Biochemist: The target is Immunity protein 10 from Actinomycetes: MSYRFVARAVGVEIDPDGYFIEAGVAEGPDGSGFVLLFMCDGAEPDEQDVSLGLDTHCVVTADQGTAYGCVREAVLTDDVLRVSLDPSSLDALRLEDAEIEAVLEAPAEDIARFREVLARVLAYGREDARPVRVAI

The starting nanobody, numbered sequentially along its chain, is: QVQLQESGGGLVQAGGSLRLSCAASGTTSSFNFYGWYRQAPGKERELVAGIISWGATNYADSVKSRFTISRDNAKNTVYLQMNSLKPEDTAVYYCAAANLLKPYLLYWGQGTQVTVSS

Co-folded model of the target and the binder:
Amino acid sequence: MSYRFVARAVGVEIDPDGYFIEAGVAEGPDGSGFVLLFMCDGAEPDEQDVSLGLDTHCVVTADQGTAYGCVREAVLTDDVLRVSLDPSSLDALRLEDAEIEAVLEAPAEDIARFREVLARVLAYGREDARPVRVAI
Amino acid sequence: QVQLQESGGGLVQAGGSLRLSCAASGTTSSFNFYGWYRQAPGKERELVAGIISWGATNYADSVKSRFTISRDNAKNTVYLQMNSLKPEDTAVYYCAAANLLKPYLLYWGQGTQVTVSS
Repeated sequence: MSYRFVARAVGVEIDPDGYFIEAGVAEGPDGSGFVLLFMCDGAEPDEQDVSLGLDTHCVVTADQGTAYGCVREAVLTDDVLRVSLDPSSLDALRLEDAEIEAVLEAPAEDIARFREVLARVLAYGREDARPVRVAI
Repeated sequence: QVQLQESGGGLVQAGGSLRLSCAASGTTSSFNFYGWYRQAPGKERELVAGIISWGATNYADSVKSRFTISRDNAKNTVYLQMNSLKPEDTAVYYCAAANLLKPYLLYWGQGTQVTVSS
């Protein structure tokens, strides 16, 4: 079963001091409603990150649900973002569905930047925690 | 090196309003989450409201529509506007800050007392 919504907010943030990089989609134009926020560290993982298994991308949801290394597939075609999440992460994400489809209704330049930054986030960290498929 | 300083607590009549402030200082640029928690006597500390980077907010059911969290990035300050206060809102309110990529690092303020009289 999948969950499908229209994302009227599409955006990115790159912390200038390198603490985090994020790309997000939200149902409401003000960032309200259903949210998927994809994040990674701006710096290479350090020894503590590796020892704790935090050398991965991260997903955050509207209810502050948070999971690490949980994206299995991400496909962005025809302005529809399709994300497959690790089902074992659903409780931590506060989600009911592992398959999410976001129809992006945002300016083309915002979608283009989102595509570019999301690709960077999903390539972050240890190889075995990266998605098995990225076509964005 | 991180310090969180709450202010704005006090005694207020039921139905009244208070605005809590949390000023963050030190190496604050890593924070992408701020939250307000509260702890009533004999109860566990609970999340009241949270705000993440990009502006998404989350609220406990017991305070939805009455409380609003907001952030002023220029002042490194997070606010909790509390309206329609009830006696059950009486608690010590704590500001918290974190970088969600490093969940083992959660920083706390000293707390500010809010007392709502009937």

Structural biologist: Every structure and effect here is predicted, and none is measured.

Biochemist: Does the p.Ser30Leu + p.Phe33Arg + p.Asn58Met candidate improve binding?

Structural biologist: No, a regression is predicted, so the starting nanobody remains our reference, the best design so far. Leu30 still rests against target Tyr19, and Arg33 adds a hydrogen bond to target Gln64. Met58, however, loses asparagine's hydrogen bond to the backbone of target Asp63. That may be the cost, though the swaps cannot be separated.

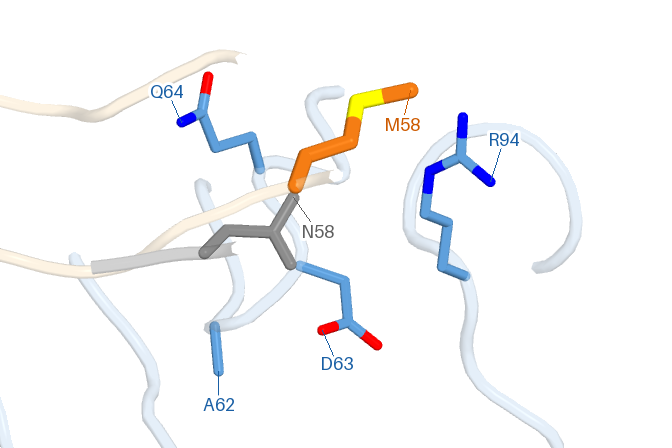
The p.Asn58Met swap near target Asp63 and Gln64, with the old side chain gray, the new one orange and target residues blue. In every panel, a dashed line is a polar contact in that particular model; a bond that most other predictions lack is treated as absent in the text.

Biochemist: Is p.Leu101Pro an upgrade over the reference?

Structural biologist: No, it's a large predicted downgrade. In CDR3, Leu101 nestles against target Phe20, Met39, Cys40, Asp41 and Cys58. With proline, no reliable binding arrangement emerges. Proline probably covers this largely nonpolar patch poorly, and its ring may distort the loop.

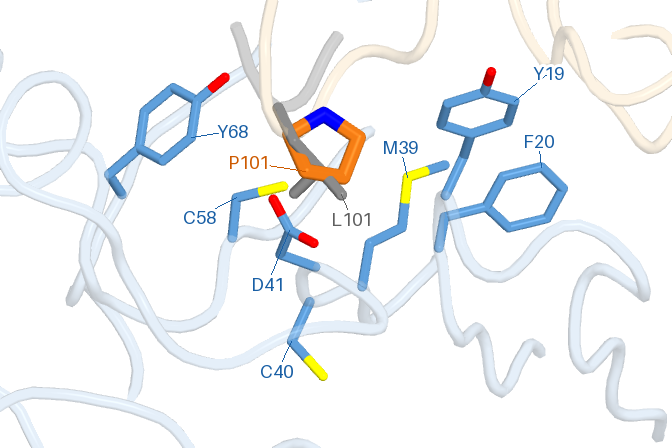
The p.Leu101Pro swap beside target Phe20, Met39 and Cys58.

Biochemist: Might p.Asn32Thr + p.Leu101Gln + p.Tyr104Glu bind more poorly?

Structural biologist: Yes, far poorer binding is expected. In the reference, Asn32 touches target Phe20, and Tyr104 lies against target Gln48, Leu52 and Leu54. The candidate cannot be placed with confidence, so its contacts are unknown. Polar glutamine on Leu101's greasy patch is one plausible cause.

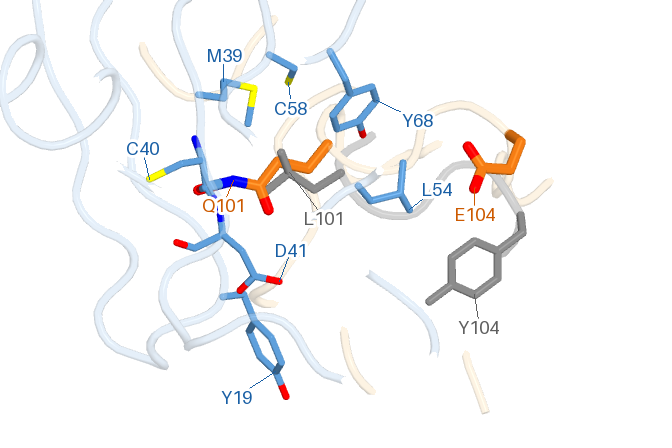
The p.Leu101Gln + p.Tyr104Glu swaps with target Met39, Leu54 and Tyr68.

Biochemist: Does p.Ser29Gly represent an improvement?

Structural biologist: No, predicted binding is neither better nor worse, and the swap is left behind. Ser29 in CDR1 hydrogen-bonds to target Asp17, whereas glycine only grazes target Tyr19. That bond seems to contribute little.

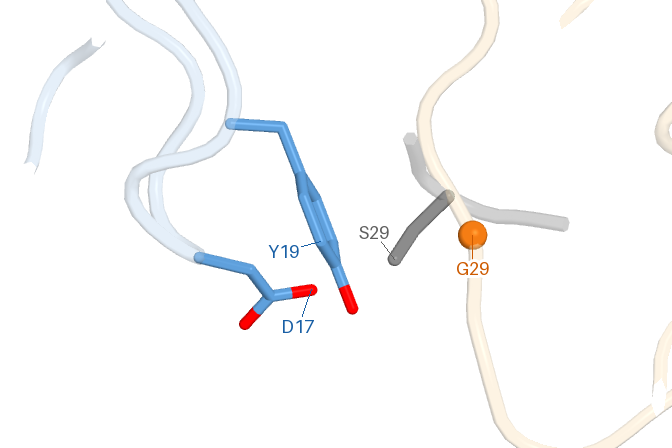
The p.Ser29Gly swap near target Asp17 and Tyr19.

Biochemist: Is p.Leu100Gln an upgrade?

Structural biologist: Yes, it's a predicted upgrade and becomes the reference. Leu100 in CDR3 touches target Val60, and its backbone bonds to target Tyr68. Glutamine keeps the Val60 contact and reaches target Met39, while the backbone bond passes to binder Leu101. Binder Asn32 gains a hydrogen bond to target Glu22, and Ile52 meets target Leu37, although some other contacts fade. The longer, polar side chain may let the loops settle more favorably.

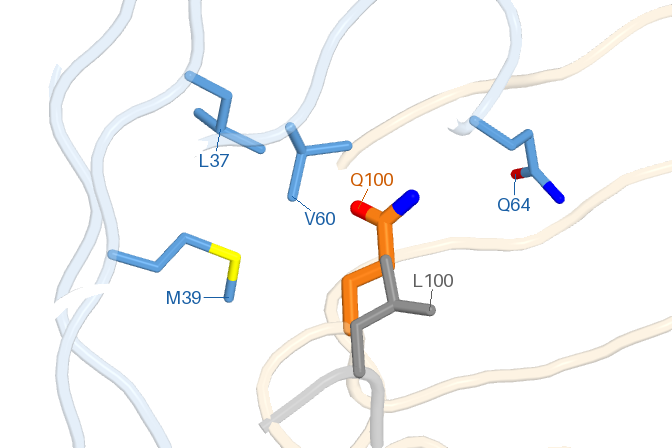
The p.Leu100Gln swap beside target Met39 and Val60.

Biochemist: Might p.Asn32Arg + p.Phe33Ala + p.Ser53Gly weaken binding?

Structural biologist: Yes, poorer binding is expected. Arg32 forms salt bridges with target Glu13 and Glu22, but Ala33 hardly reaches target Gln64, and Gly53 in CDR2 gives up serine's hydrogen bond to target Glu22. Binder Trp54 also slips off target Ala9 and Val10. The new charge pairs apparently cannot repay those losses.

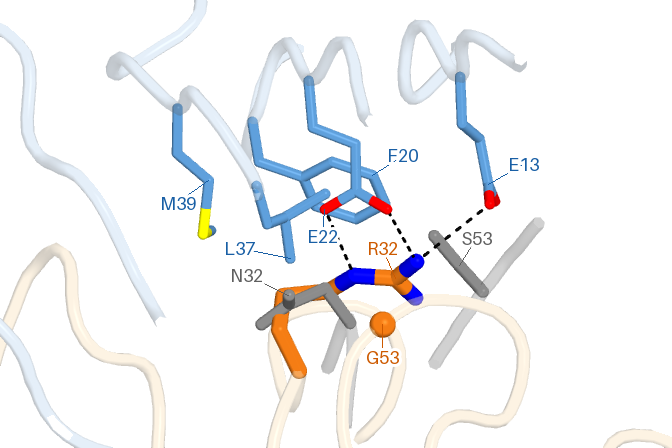
The p.Asn32Arg + p.Ser53Gly swaps near target Glu13, Phe20 and Glu22.

Biochemist: Does p.Ser53Asn improve on the reference?

Structural biologist: No, a large regression is predicted. Ser53 fits against target Glu13 and Phe20 and hydrogen-bonds to target Glu22, while asparagine merely brushes them. Binder Asn32 and Trp54 lose interactions with that glutamate too. The site may be too tight for a larger side chain, so the neighbors suffer as well.

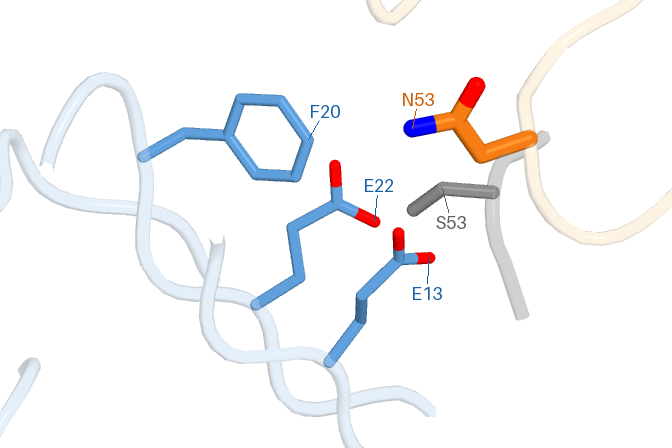
The p.Ser53Asn swap with target Glu13, Phe20 and Glu22.

Biochemist: Is p.Asn32Phe + p.Phe33His + p.Asn58Trp an upgrade?

Structural biologist: No, it's a steep computed downgrade. Phe32 finds no lasting contact, forfeiting asparagine's bond to target Glu22. His33 shifts from target Gln64 to Val60, and Trp58 trades a hydrogen bond with the backbone of target Ala62 for contact with Asp63. Replacing small hydrogen-bonding residues with bulky rings probably hurts, but no swap is isolated.

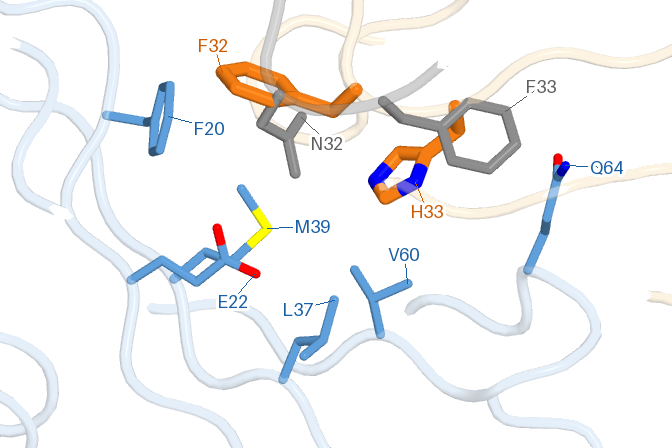
The p.Asn32Phe + p.Phe33His swaps near target Glu22, Val60 and Gln64.

Biochemist: Might p.Ser30Ile bind more poorly?

Structural biologist: No, predicted binding is similar, so the reference stands. Serine and isoleucine both lean on target Tyr19, and the extra nonpolar bulk finds no new partner.

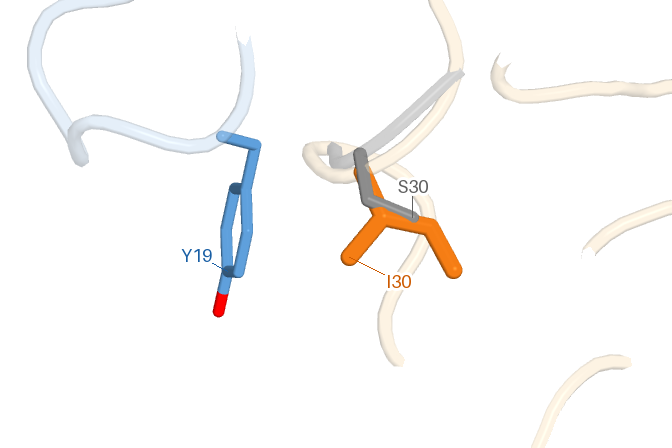
The p.Ser30Ile swap beside target Tyr19.

Biochemist: Does p.Leu101Met represent an improvement?

Structural biologist: No, modelled binding is about the same, and leucine stays. Methionine keeps leucine's contacts and the backbone bond to target Tyr68, and also reaches target Cys58. This patch seems to accept another nonpolar side chain of similar size.

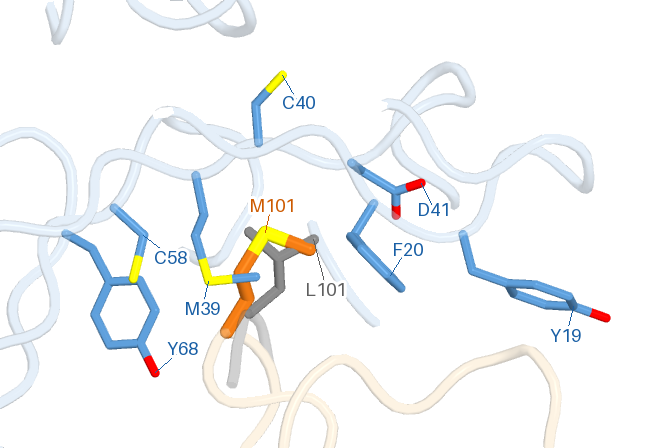
The p.Leu101Met swap with target Phe20, Met39, Cys58 and Tyr68.

Biochemist: Is p.Ser29Phe + p.Phe31Tyr + p.Thr57Gly an upgrade?

Structural biologist: No, a downgrade is predicted. Phe29 loses serine's bond to target Asp17, and Tyr31 skims target Phe20 just as phenylalanine does. Gly57 loses threonine's bond to the backbone of target Asp30, while binder Trp54 parts from target Val10 and Gly11. Since removing Ser29 is tolerated in the starting nanobody, a loosened CDR2 is a reasonable but unproven explanation.

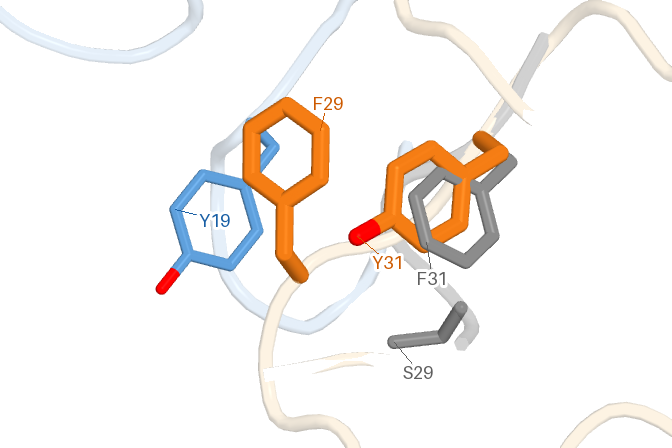
The p.Ser29Phe + p.Phe31Tyr swaps near target Tyr19, with the old binder laid onto the new pose.

Biochemist: Might p.Ser30Ile + p.Thr57Leu + p.Leu101Ile bind more poorly?

Structural biologist: No, it is expected to bind better, and all three swaps enter the reference. Ile30 stays on target Tyr19. Leu57 replaces the bond to target Asp30 with a backbone-to-backbone hydrogen bond to target Gly31. Ile101 holds the nonpolar patch, exchanging target Asp41 for Cys58. Because p.Ser30Ile alone is neutral, the gain may come from a reseated CDR2, a better fit at binder position 101, or the combination.

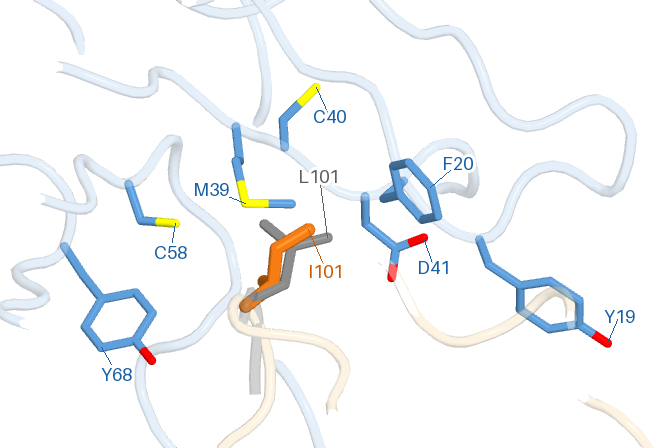
The p.Leu101Ile swap beside target Phe20, Met39, Asp41 and Cys58.

Biochemist: Does p.Ser29Glu + p.Ala56Thr + p.Gln100Lys improve binding?

Structural biologist: No, the prediction is a regression. Thr56 adds contact with target Val35, and Lys100 hydrogen-bonds to target Thr66. But Glu29 loses the bond to target Asp17, which may repel it, and binder Trp54 loses its backbone-mediated bond with target Glu22. Those disturbances may outweigh the additions.

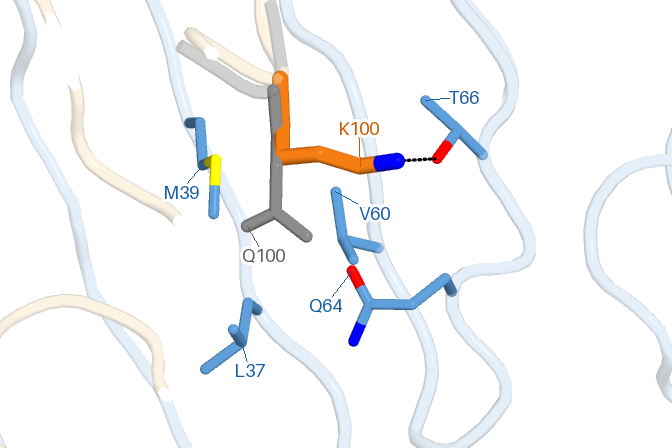
The p.Gln100Lys swap near target Val60 and Thr66.

Biochemist: Is p.Ile52Thr an upgrade over the reference?

Structural biologist: No, it's a predicted sideways move, so isoleucine stays. Ile52 in CDR2 presses on target Leu37, which the smaller threonine scarcely reaches. New contacts elsewhere, including binder Leu57 against target Asp30, may compensate.

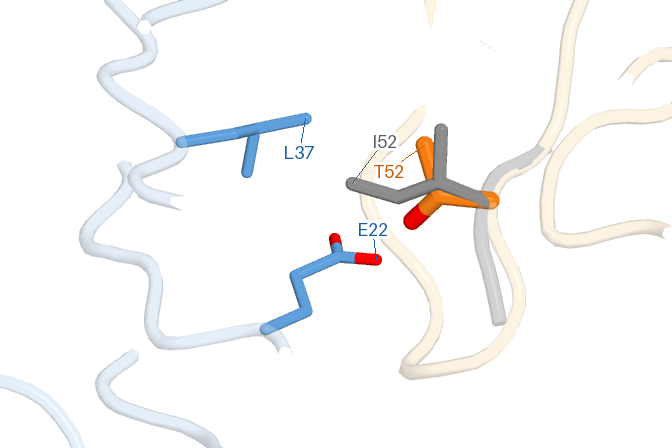
The p.Ile52Thr swap with target Glu22 and Leu37.

Biochemist: Might p.Tyr104Asp weaken binding?

Structural biologist: No, similar binding is expected, and the reference is unchanged. Tyr104 in CDR3 hydrogen-bonds to target Gln48 and lies against target Leu52, while aspartate makes no stable contact. The contacts don't explain the tie, unless this helical part of the target contributes little.

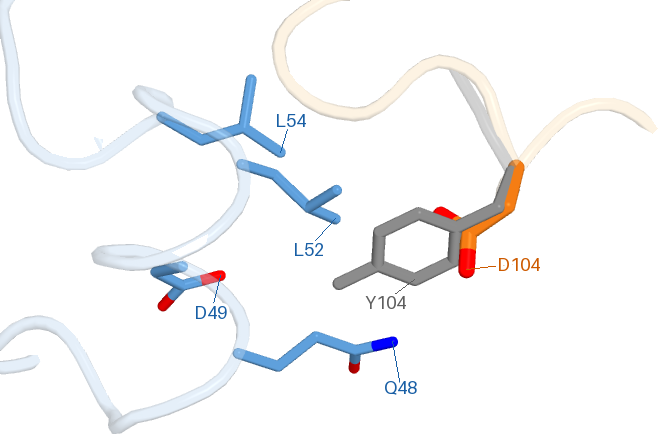
The p.Tyr104Asp swap near target Gln48, Asp49 and Leu52.

Biochemist: Does p.Trp54His represent an improvement?

Structural biologist: No, a large regression is predicted. Trp54 in CDR2 spreads across the target's strands, touching Ala9, Val10, Gly11, Glu22, Gly24, Val25 and Leu37. Histidine shifts toward target Val12 and Glu13 and bonds to their backbone, abandoning most of that surface. The target's glycines probably leave a shallow hollow that tryptophan's broad ring fills and the smaller, more polar histidine cannot.

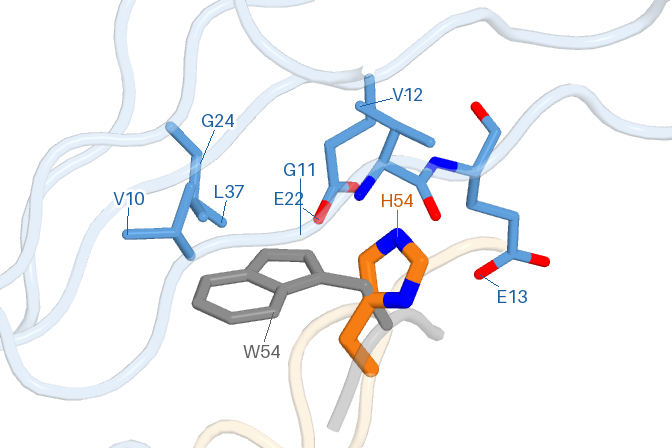
The p.Trp54His swap beside target Gly11, Val12, Glu13 and Gly24.

Biochemist: Which design comes out best overall?

Structural biologist: The one carrying p.Ser30Ile + p.Thr57Leu + p.Leu100Gln + p.Leu101Ile. It is predicted to bind far better than the start, with moderate confidence in the modelled interface. Its sequence is: QVQLQESGGGLVQAGGSLRLSCAASGTTSIFNFYGWYRQAPGKERELVAGIISWGALNYADSVKSRFTISRDNAKNTVYLQMNSLKPEDTAVYYCAAANQIKPYLLYWGQGTQVTVSS

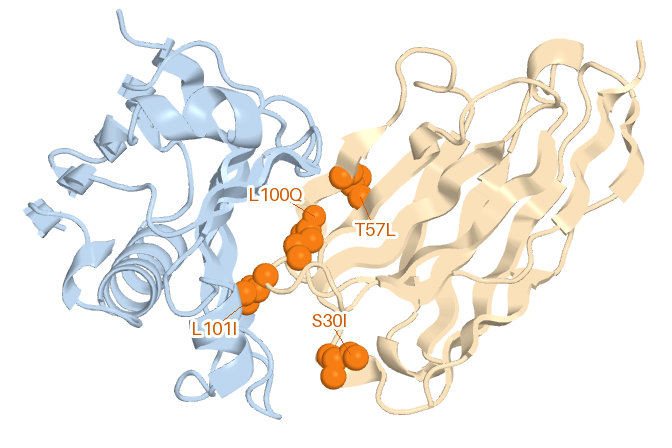
The whole final complex, with the target pale blue, the binder pale orange and side chains that differ from the start as orange spheres.

Biochemist: What does this target want from a binder?

Structural biologist: The predictions favor two nonpolar anchors: tryptophan at binder position 54, over target Gly11 and Gly24, and isoleucine, leucine or methionine at 101, against target Phe20 and Met39. They also favor small polar residues around target Glu22, most clearly binder Ser53 and probably Asn32. Glutamine beats leucine at binder position 100, while Leu57 has support only in combination. Binder Lys102 forms salt bridges with target Asp41 and Asp49, but no swap tests it.

Binder positions 29, 30, 52 and 104 each tolerate the single swap tried there. The predictions argue strongly against histidine at 54, asparagine at 53 and proline at 101, and less directly against glutamine at 101 or bulky residues at 32 and 58. Throughout, they favor keeping the anchors and the bonds to target Glu22 over adding polar contacts at their expense.